Designing an antibody Fv against VapC

The starting design is an antibody Fv that sits across helices and strands of its target, the tRNA(fMet)-specific endonuclease VapC. All structures and binding outcomes here come from computation, not measurement.

Target: MKVVLDTYPLIVLLKNEPGAEDVQRILYKIERREIDGLISSLTLSEIFYILARYMNTEFAATVLKYIKINLDWASVSDEIAEKGGEFKFKYTKDKGLPLADAIIAATAFKEKATLISGEEHFKKIEEIKVKTPQEFLKV

Starting design: VH: QVQLQESGPGLVKPSQTLSLTCSFSGFSDSTSSMGVGWIRQPSGKGLEWLAHIKYQGKKYYNPSLKSRLTISKDTSKNQVSLKITSVTAADTAVYFCARSRRHRRYLRDWGQGTLVTVSS VL: DIQMTQSTSSLSASVGDRVTITCRASQDIDERLSWYQQKPGKAVKLLIYYTEYQPSGVPSRFSGSGSGTDYTLTISSLQQEDFATYFCLQHKNTPLTFGQGTKLEIK

Modelled complex:
Amino acid sequence: MKVVLDTYPLIVLLKNEPGAEDVQRILYKIERREIDGLISSLTLSEIFYILARYMNTEFAATVLKYIKINLDWASVSDEIAEKGGEFKFKYTKDKGLPLADAIIAATAFKEKATLISGEEHFKKIEEIKVKTPQEFLKV
Amino acid sequence: QVQLQESGPGLVKPSQTLSLTCSFSGFSDSTSSMGVGWIRQPSGKGLEWLAHIKYQGKKYYNPSLKSRLTISKDTSKNQVSLKITSVTAADTAVYFCARSRRHRRYLRDWGQGTLVTVSS
Amino acid sequence: DIQMTQSTSSLSASVGDRVTITCRASQDIDERLSWYQQKPGKAVKLLIYYTEYQPSGVPSRFSGSGSGTDYTLTISSLQQEDFATYFCLQHKNTPLTFGQGTKLEIK
Repeated sequence: MKVVLDTYPLIVLLKNEPGAEDVQRILYKIERREIDGLISSLTLSEIFYILARYMNTEFAATVLKYIKINLDWASVSDEIAEKGGEFKFKYTKDKGLPLADAIIAATAFKEKATLISGEEHFKKIEEIKVKTPQEFLKV
Repeated sequence: QVQLQESGPGLVKPSQTLSLTCSFSGFSDSTSSMGVGWIRQPSGKGLEWLAHIKYQGKKYYNPSLKSRLTISKDTSKNQVSLKITSVTAADTAVYFCARSRRHRRYLRDWGQGTLVTVSS
Repeated sequence: DIQMTQSTSSLSASVGDRVTITCRASQDIDERLSWYQQKPGKAVKLLIYYTEYQPSGVPSRFSGSGSGTDYTLTISSLQQEDFATYFCLQHKNTPLTFGQGTKLEIK
């Protein structure tokens, strides 16, 4: 089984917000090789920006080093970028689908992976399977 | 959990081509999600890295043997193969395959190894 | 090519000892160093990756440290099952290169 972790669950864990325990359990399953886990390379950009604003750039760089040591990522290929544009066009009408999220969804599509996210706008994307951390961990 | 198993001919005559196969069990299509490397160890000697293939297919070879090595993968069989041409007694060794991360080349999981003897 | 040197080829120790094994790179490898344990008839086992991180299932008595060109593996209290050969590997550049190994023997 393969999963793509959205940026939001990782931020929940890094800030120790409610739901951090579920994300930690998923990361443990990835480390034990019970599941294959990825992030998008765009998530590296979002983590840096969010944490630099939250704390400082030194903290963000330290966390990013840890993430790159312990998680695999999928690069944004031409094919993923094009699919992301298609998803943004198809699914942006009501509340919008940010381009970064569209590319993350396209990554999950191309990797044939379940997207782990807490964001509702992903669930509208018919081509991918989306679960919250809690939904993914239920028996 | 992924388990790796090397298979090879056991005995090969000098000047022939040595063919090795690394097979994966546990997870389907492991060759499309990780890198795979080949390492050998002559009796009583150290470990020598031979080749590596990344999950997207990019290949890397030890320059000292590059002209003799061919690494390939067969995703339909979930296998990675290594060929060594024009073998000599110096190619007698235990051969290991091992898997790596997508973007890091350290070797996480190793097979048990298979002995290949080059002898006339 | 980056050469890895383990200056000690053989080391004798007793159960309960603290043991340190060293590995030196011919140039800065920016912490891209892993440690492996090899026993006869067994698969090679990863002990430490990226200088200091332990995979799941490795006993806490194994730790790693270092930077630049100099790296160490420490076994804090040696156990009977720890008698083996230990190799470092640099994974900064191809060709990937191993140290020659340090054999840890019962005193």

Residues are numbered sequentially along each chain, not by an antibody scheme. The CDR-H3 loop forms the centre of the interface: heavy-chain Arg101, Arg102 and Asp109 make salt bridges with target Asp72, Glu111 and Arg33, respectively. Light-chain Tyr49, Tyr50 and Tyr53 gather around target Ile69 on a helix, and light-chain Glu31 pairs with target Lys65. Each mutant is built on and compared with the baseline, the best design so far.

1. Heavy-chain Tyr55Leu+Arg101Pro+Arg102Met changes CDR-H2 and CDR-H3. Tyr55 grazes target Trp73, Arg101 bonds to target Asp72 and the Ile69 and Leu71 backbone, and Arg102 pairs with target Glu111. Is this mutant positive, negative or null for affinity? Prediction: Strongly negative, most likely. No reliable binding pose emerges. Two salt bridges become impossible and proline may distort the loop, but the substitutions' effects cannot be separated.

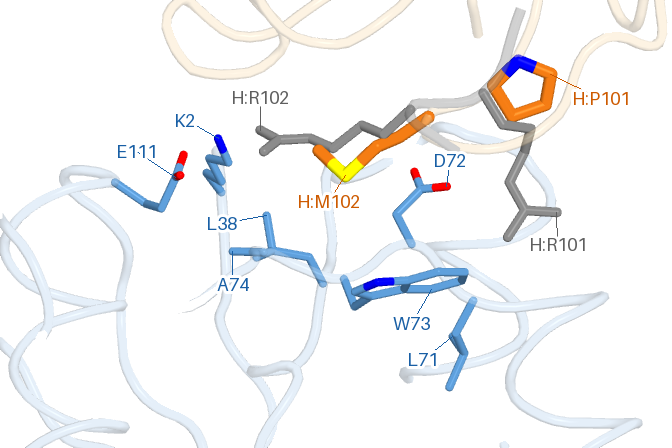
Heavy-chain Arg101Pro+Arg102Met near target Leu38, Asp72 and Glu111, with old side chains gray, new ones orange and target residues blue. Throughout, dashed lines are the polar contacts of just the one model drawn; only those that persist from model to model count as bonds in the text.

2. Heavy-chain Arg104Asn + light-chain Tyr53Phe replaces a CDR-H3 arginine that skims target Lys68, Ile69 and Trp73, and a CDR-L2 tyrosine resting on target Tyr66 and Ile69. True or false: the mutant no longer binds as well as the baseline? Prediction: False; it binds better and becomes the baseline. Asn104 hydrogen-bonds to the target Lys68 backbone, and Phe53 keeps the tyrosine's packing. The new bond and less positive charge beside a lysine may help, as may a more hydrophobic ring.

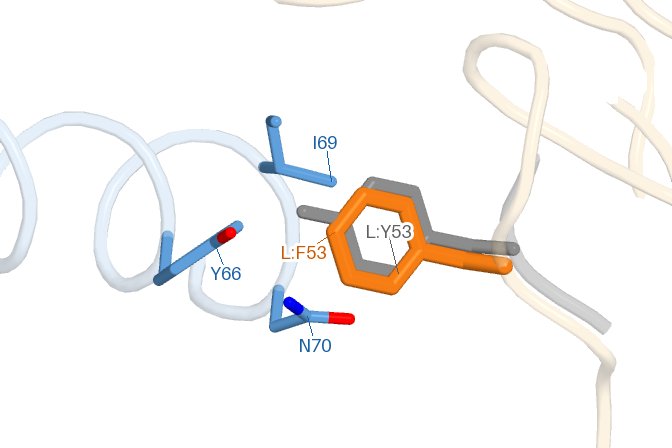
Light-chain Tyr53Phe beside target Tyr66, Ile69 and Asn70.

3. Heavy-chain Ser28Arg+Ser33Asp puts two charges into CDR-H1. In the baseline, Ser28 lies against target Asp36 and Ser33 hydrogen-bonds to it. Does the pair weaken the interaction? Prediction: Yes, it weakens it. Arg28 reaches target Arg33 and Glu34 instead. Asp33 forms a salt bridge with target Lys2 but sits near target Asp36 and Glu111, where repulsion may outweigh that gain.

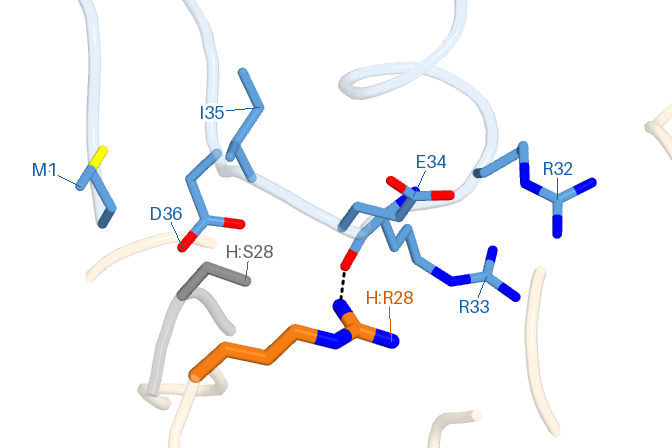
Heavy-chain Ser28Arg with target Arg33, Glu34 and Asp36.

4. Heavy-chain Asp29Asn+Arg101Phe comes with light-chain Tyr49His. Asp29 has no lasting target contact, Arg101 bonds to target Asp72 and the Asn70 backbone, and framework Tyr49 touches target Ile69 while hydrogen-bonding to Asn70. Positive, negative or null for affinity? Prediction: Negative, most likely. Phe101 still packs there but makes neither of the arginine's bonds, and His49 keeps target Asn70 but loses Ile69. A new bond from heavy-chain Tyr106 to the target Ile69 backbone apparently cannot compensate.

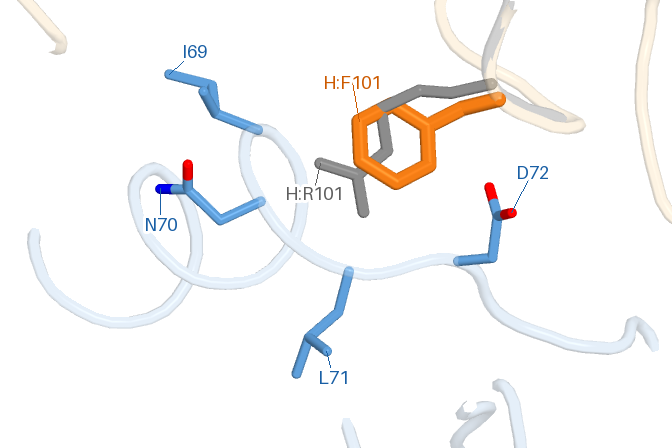
Heavy-chain Arg101Phe beside target Asn70 and Asp72.

5. Heavy-chain Tyr55Leu+His103Tyr alters two neighbours of target Trp73. Tyr55 brushes it and target Ser75, while His103 in CDR-H3 packs against the tryptophan and hydrogen-bonds to its backbone and side chain. True or false: binding falls below the baseline's? Prediction: True, and by a wide margin. Leu55 makes no stable contact, and Tyr103 keeps only the packing. The lost hydrogen bonds plausibly matter more than the contacts gained by heavy-chain Phe27 and Arg108.

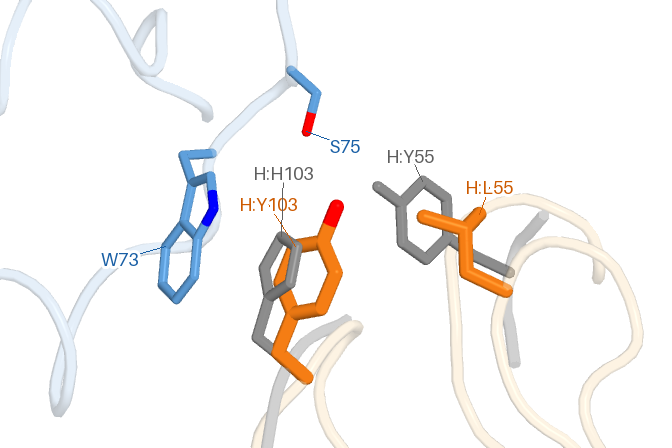
Heavy-chain Tyr55Leu+His103Tyr with target Trp73 and Ser75.

6. Light-chain Tyr49Ile+Phe53Leu swaps two rings on target Ile69 for branched side chains. Tyr49 also bonds to target Asn70, and Phe53 touches target Tyr66. Does this weaken the interaction? Prediction: Yes, severely. The mutant cannot be placed on the target with confidence. The helix may suit broad aromatic faces, and isoleucine cannot supply the tyrosine's hydrogen bond.

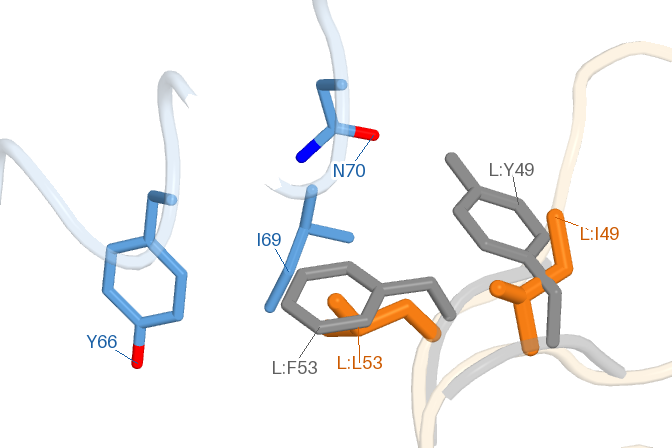
Light-chain Tyr49Ile+Phe53Leu, laid onto the baseline's pose, with target Tyr66, Ile69 and Asn70.

7. Heavy-chain Ser28Lys+Arg102Leu+Arg108Glu redistributes charge. Ser28 touches target Asp36, Arg102 lies across target Leu38 and Asp72 to pair with Glu111, and Arg108 sits against the like-charged target Arg33. How does this rate for affinity: positive, negative or null? Prediction: Strongly negative, most likely. Glu108 gains a salt bridge to target Arg33, but heavy-chain Asp109 loses its own, so one bridge merely replaces another. Leu102 gives up target Leu38 and Glu111, and Lys28 finds no steady partner, losses that probably contribute.

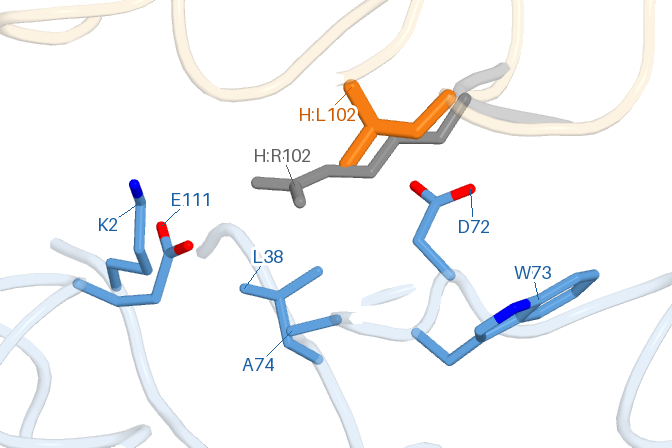
Heavy-chain Arg102Leu among target Lys2, Leu38, Asp72 and Glu111.

8. Heavy-chain Arg101Gly joins light-chain Tyr50Met+Ser56Arg. Arg101 holds target Asn70 and Asp72; in CDR-L2, Tyr50 leans on target Ile69 and the Ser56 backbone bonds to target Glu31. True or false: the mutant binds less well than the baseline? Prediction: True, far less well. There is no trustworthy pose to inspect. Removing a salt bridge and an aromatic contact together may leave too little to anchor the Fv.

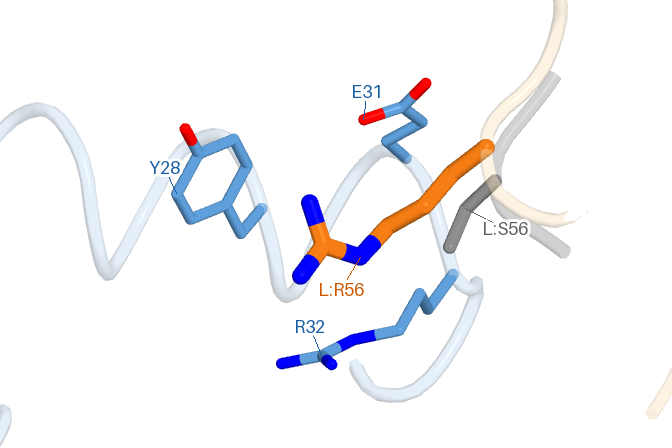
Light-chain Ser56Arg near target Tyr28, Glu31 and Arg32.

9. Heavy-chain Ser100Thr+Arg101Gly+Arg108Tyr lies wholly within CDR-H3. Ser100 has no regular target partner, Arg101 engages target Asn70 and Asp72, and Arg108 abuts target Arg33. Do these substitutions weaken the interaction? Prediction: Yes, they weaken it. Thr100 stays unengaged, Tyr108 keeps the packing without the like charge, and Gly101 only grazes target Asp72. Losing the bonds of Arg101 is the likeliest cost.

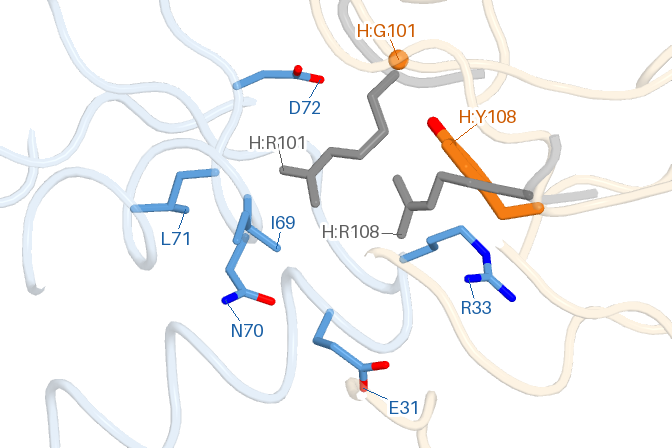
Heavy-chain Arg101Gly+Arg108Tyr with target Arg33, Asn70 and Asp72.

10. Heavy-chain Arg101Gly+Asn104Ile + light-chain Tyr49Phe replaces three hydrogen-bonding residues. Arg101 bonds to target Asp72 and the Asn70 backbone, Asn104 to the target Lys68 backbone, and Tyr49 to target Asn70. Positive, negative or null for affinity? Prediction: Very negative, most likely. No dependable pose is found. Since the previous Gly101 mutant retains one, removing the asparagine's amide or the tyrosine's hydroxyl may add to the damage.

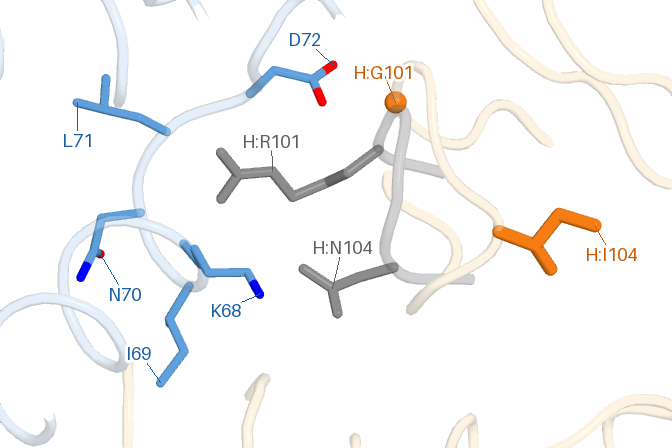
Heavy-chain Arg101Gly+Asn104Ile beside target Lys68, Asn70 and Asp72.

11. Heavy-chain Ser33Lys + light-chain Tyr50Ile changes a serine bonded to target Asp36 and a ring lying on target Ile69. True or false: the mutant no longer matches the baseline's binding? Prediction: True, it binds much less well. Its placement is too uncertain to show contacts. The lysine may be repelled by target Lys2, and isoleucine may cover the helix less well than a ring.

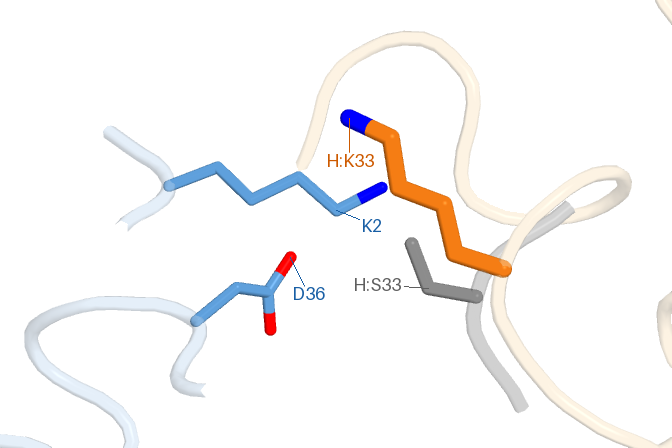
Heavy-chain Ser33Lys with target Lys2 and Asp36.

12. Heavy-chain Ser33Asn+Gln56Asp+His103Asn spans all three heavy-chain CDRs. Ser33 bonds to target Asp36, Gln56 has no persistent contact, and His103 packs against and bonds to target Trp73. Does this weaken the interaction? Prediction: No, the interaction tightens, and this mutant becomes the baseline. Asn33 rests against target Lys2, while Asp56 remains unengaged. Asn103 keeps the bond to the target Trp73 backbone and now also touches Asp72. Heavy-chain Arg102 trades its backbone bond to target Asp72 for a bond to the Trp73 backbone and contact with Ala74. The compact Asn103 may let the loop fit this strand better, though no substitution is tested alone.

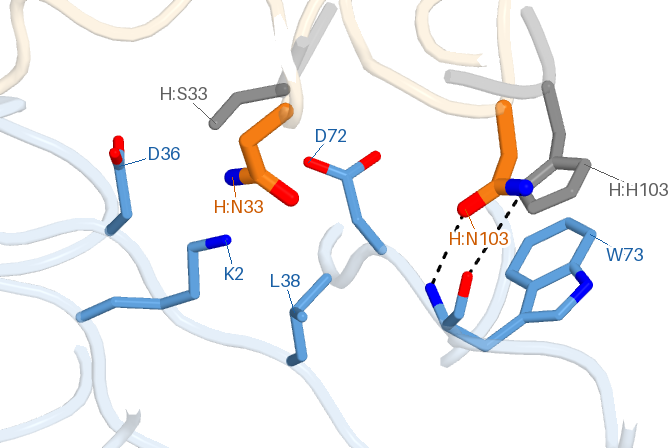
Heavy-chain Ser33Asn+His103Asn with target Lys2, Asp36, Asp72 and Trp73.

13. Heavy-chain Lys58Asn+Asn103Gln changes a CDR-H2 lysine with no steady target partner and lengthens the asparagine lying on target Asp72 and Trp73. Is the effect on affinity positive, negative or null? Prediction: Negative, most likely. Asn58 is likewise unengaged. Gln103 keeps the contacts with target Trp73 but loses Asp72, suggesting that the longer amide fits less snugly.

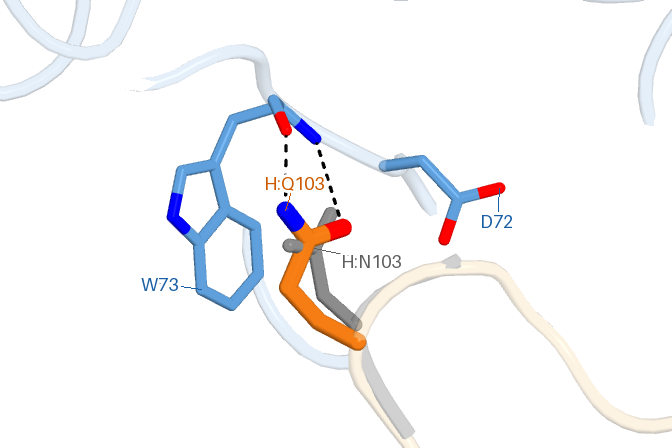
Heavy-chain Asn103Gln beside target Asp72 and Trp73.

14. Light-chain Tyr50Trp+Pro55Glu+Ser56Ala reworks CDR-L2. Tyr50 covers target Ile69, Pro55 brushes target Glu31, and the Ser56 backbone bonds to that glutamate. True or false: the mutant binds less well than the baseline? Prediction: False; it binds about as well, and the baseline stays unchanged. Trp50 still covers target Ile69, Glu55 forms a salt bridge with target Arg33, and Ala56 only skims target Glu31. The gained bridge and lost hydrogen bond may offset each other.

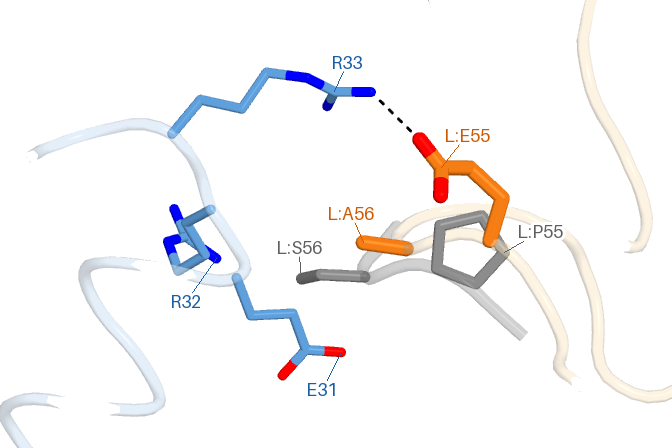
Light-chain Pro55Glu+Ser56Ala near target Glu31, Arg32 and Arg33.

15. Heavy-chain Thr31Val+Asn103Gln replaces a CDR-H1 threonine without lasting target contact and, again, the asparagine on target Asp72 and Trp73. Does the pair weaken the interaction? Prediction: Yes, it weakens it. Val31 finds no partner, and Gln103 again loses target Asp72. Heavy-chain Asn33 switches from packing against target Lys2 to hydrogen-bonding with it, and heavy-chain Arg102 reverts to its earlier contacts. With two weaker mutants sharing Asn103Gln, that substitution is the probable cause.

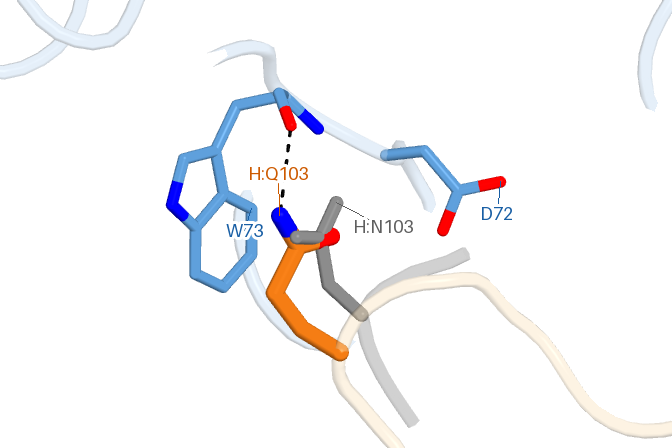
Heavy-chain Asn103Gln with target Asp72 and Trp73.

16. Heavy-chain Phe27Leu+Arg101Lys accompanies light-chain Phe53Leu. Phe27 in CDR-H1 grazes target Arg33, Arg101 runs along target Ile69 through Asp72, and Phe53 rests on target Tyr66 and Ile69. Positive, negative or null for affinity? Prediction: Negative, most likely. Leu27 makes only glancing contacts, and Leu53 keeps both partners. Lys101 preserves the salt bridge but loses the bond to the target Ile69 backbone and the contact with Leu71. Arginine's broad, multiply bonding tip may matter beyond its charge, although the two lost rings could also contribute.

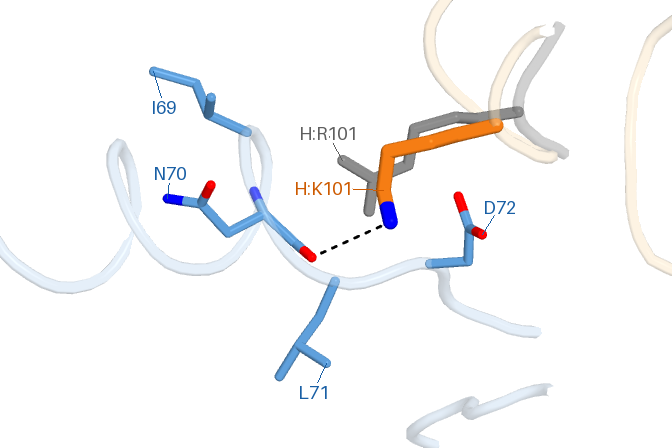
Heavy-chain Arg101Lys along target Ile69, Asn70, Leu71 and Asp72.

The best design overall is mutant 12, which carries heavy-chain Ser33Asn+Gln56Asp+His103Asn+Arg104Asn and light-chain Tyr53Phe. It is predicted to bind far better than the start, with moderate confidence in its modelled interface.

Final design: VH: QVQLQESGPGLVKPSQTLSLTCSFSGFSDSTSNMGVGWIRQPSGKGLEWLAHIKYDGKKYYNPSLKSRLTISKDTSKNQVSLKITSVTAADTAVYFCARSRRNNRYLRDWGQGTLVTVSS VL: DIQMTQSTSSLSASVGDRVTITCRASQDIDERLSWYQQKPGKAVKLLIYYTEFQPSGVPSRFSGSGSGTDYTLTISSLQQEDFATYFCLQHKNTPLTFGQGTKLEIK

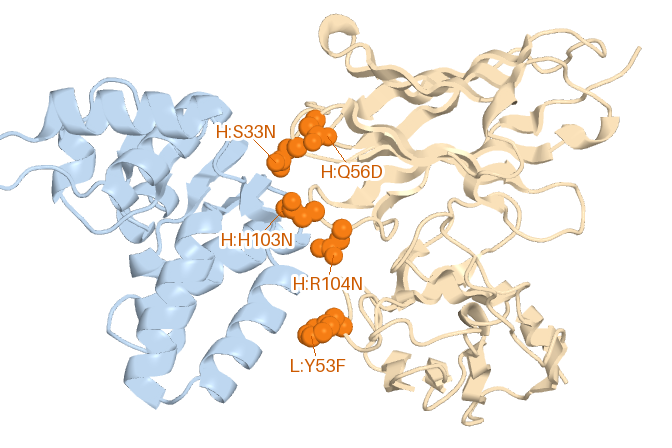
The whole final complex, with the target pale blue, the binder pale orange and side chains that differ from the start as orange spheres.

What does VapC want from a binder? The predictions favor a CDR-H3 that combines salt bridges with hydrogen bonds to the target backbone from Lys68 to Trp73. That means arginines at heavy-chain 101 and 102, facing target Asp72 and Glu111, and compact asparagines at heavy-chain 103 and 104. They also favor aromatic rings at light-chain 49, 50 and 53 around target Ile69: tyrosine at 49, which also bonds to target Asn70, tyrosine or perhaps tryptophan at 50, and phenylalanine at 53. The best design retains the salt bridges from heavy-chain Asp109 to target Arg33 and from light-chain Glu31 to target Lys65.

The predictions disfavor replacing either anchoring arginine, putting glutamine or tyrosine at heavy-chain 103, and exchanging the light-chain rings for aliphatic side chains. They also lean toward small, neutral polar residues over charged ones at heavy-chain 28 and 33, near the mixed charges of target Lys2 and Asp36. Because every mutant combines substitutions, each of these single-position preferences remains an inference.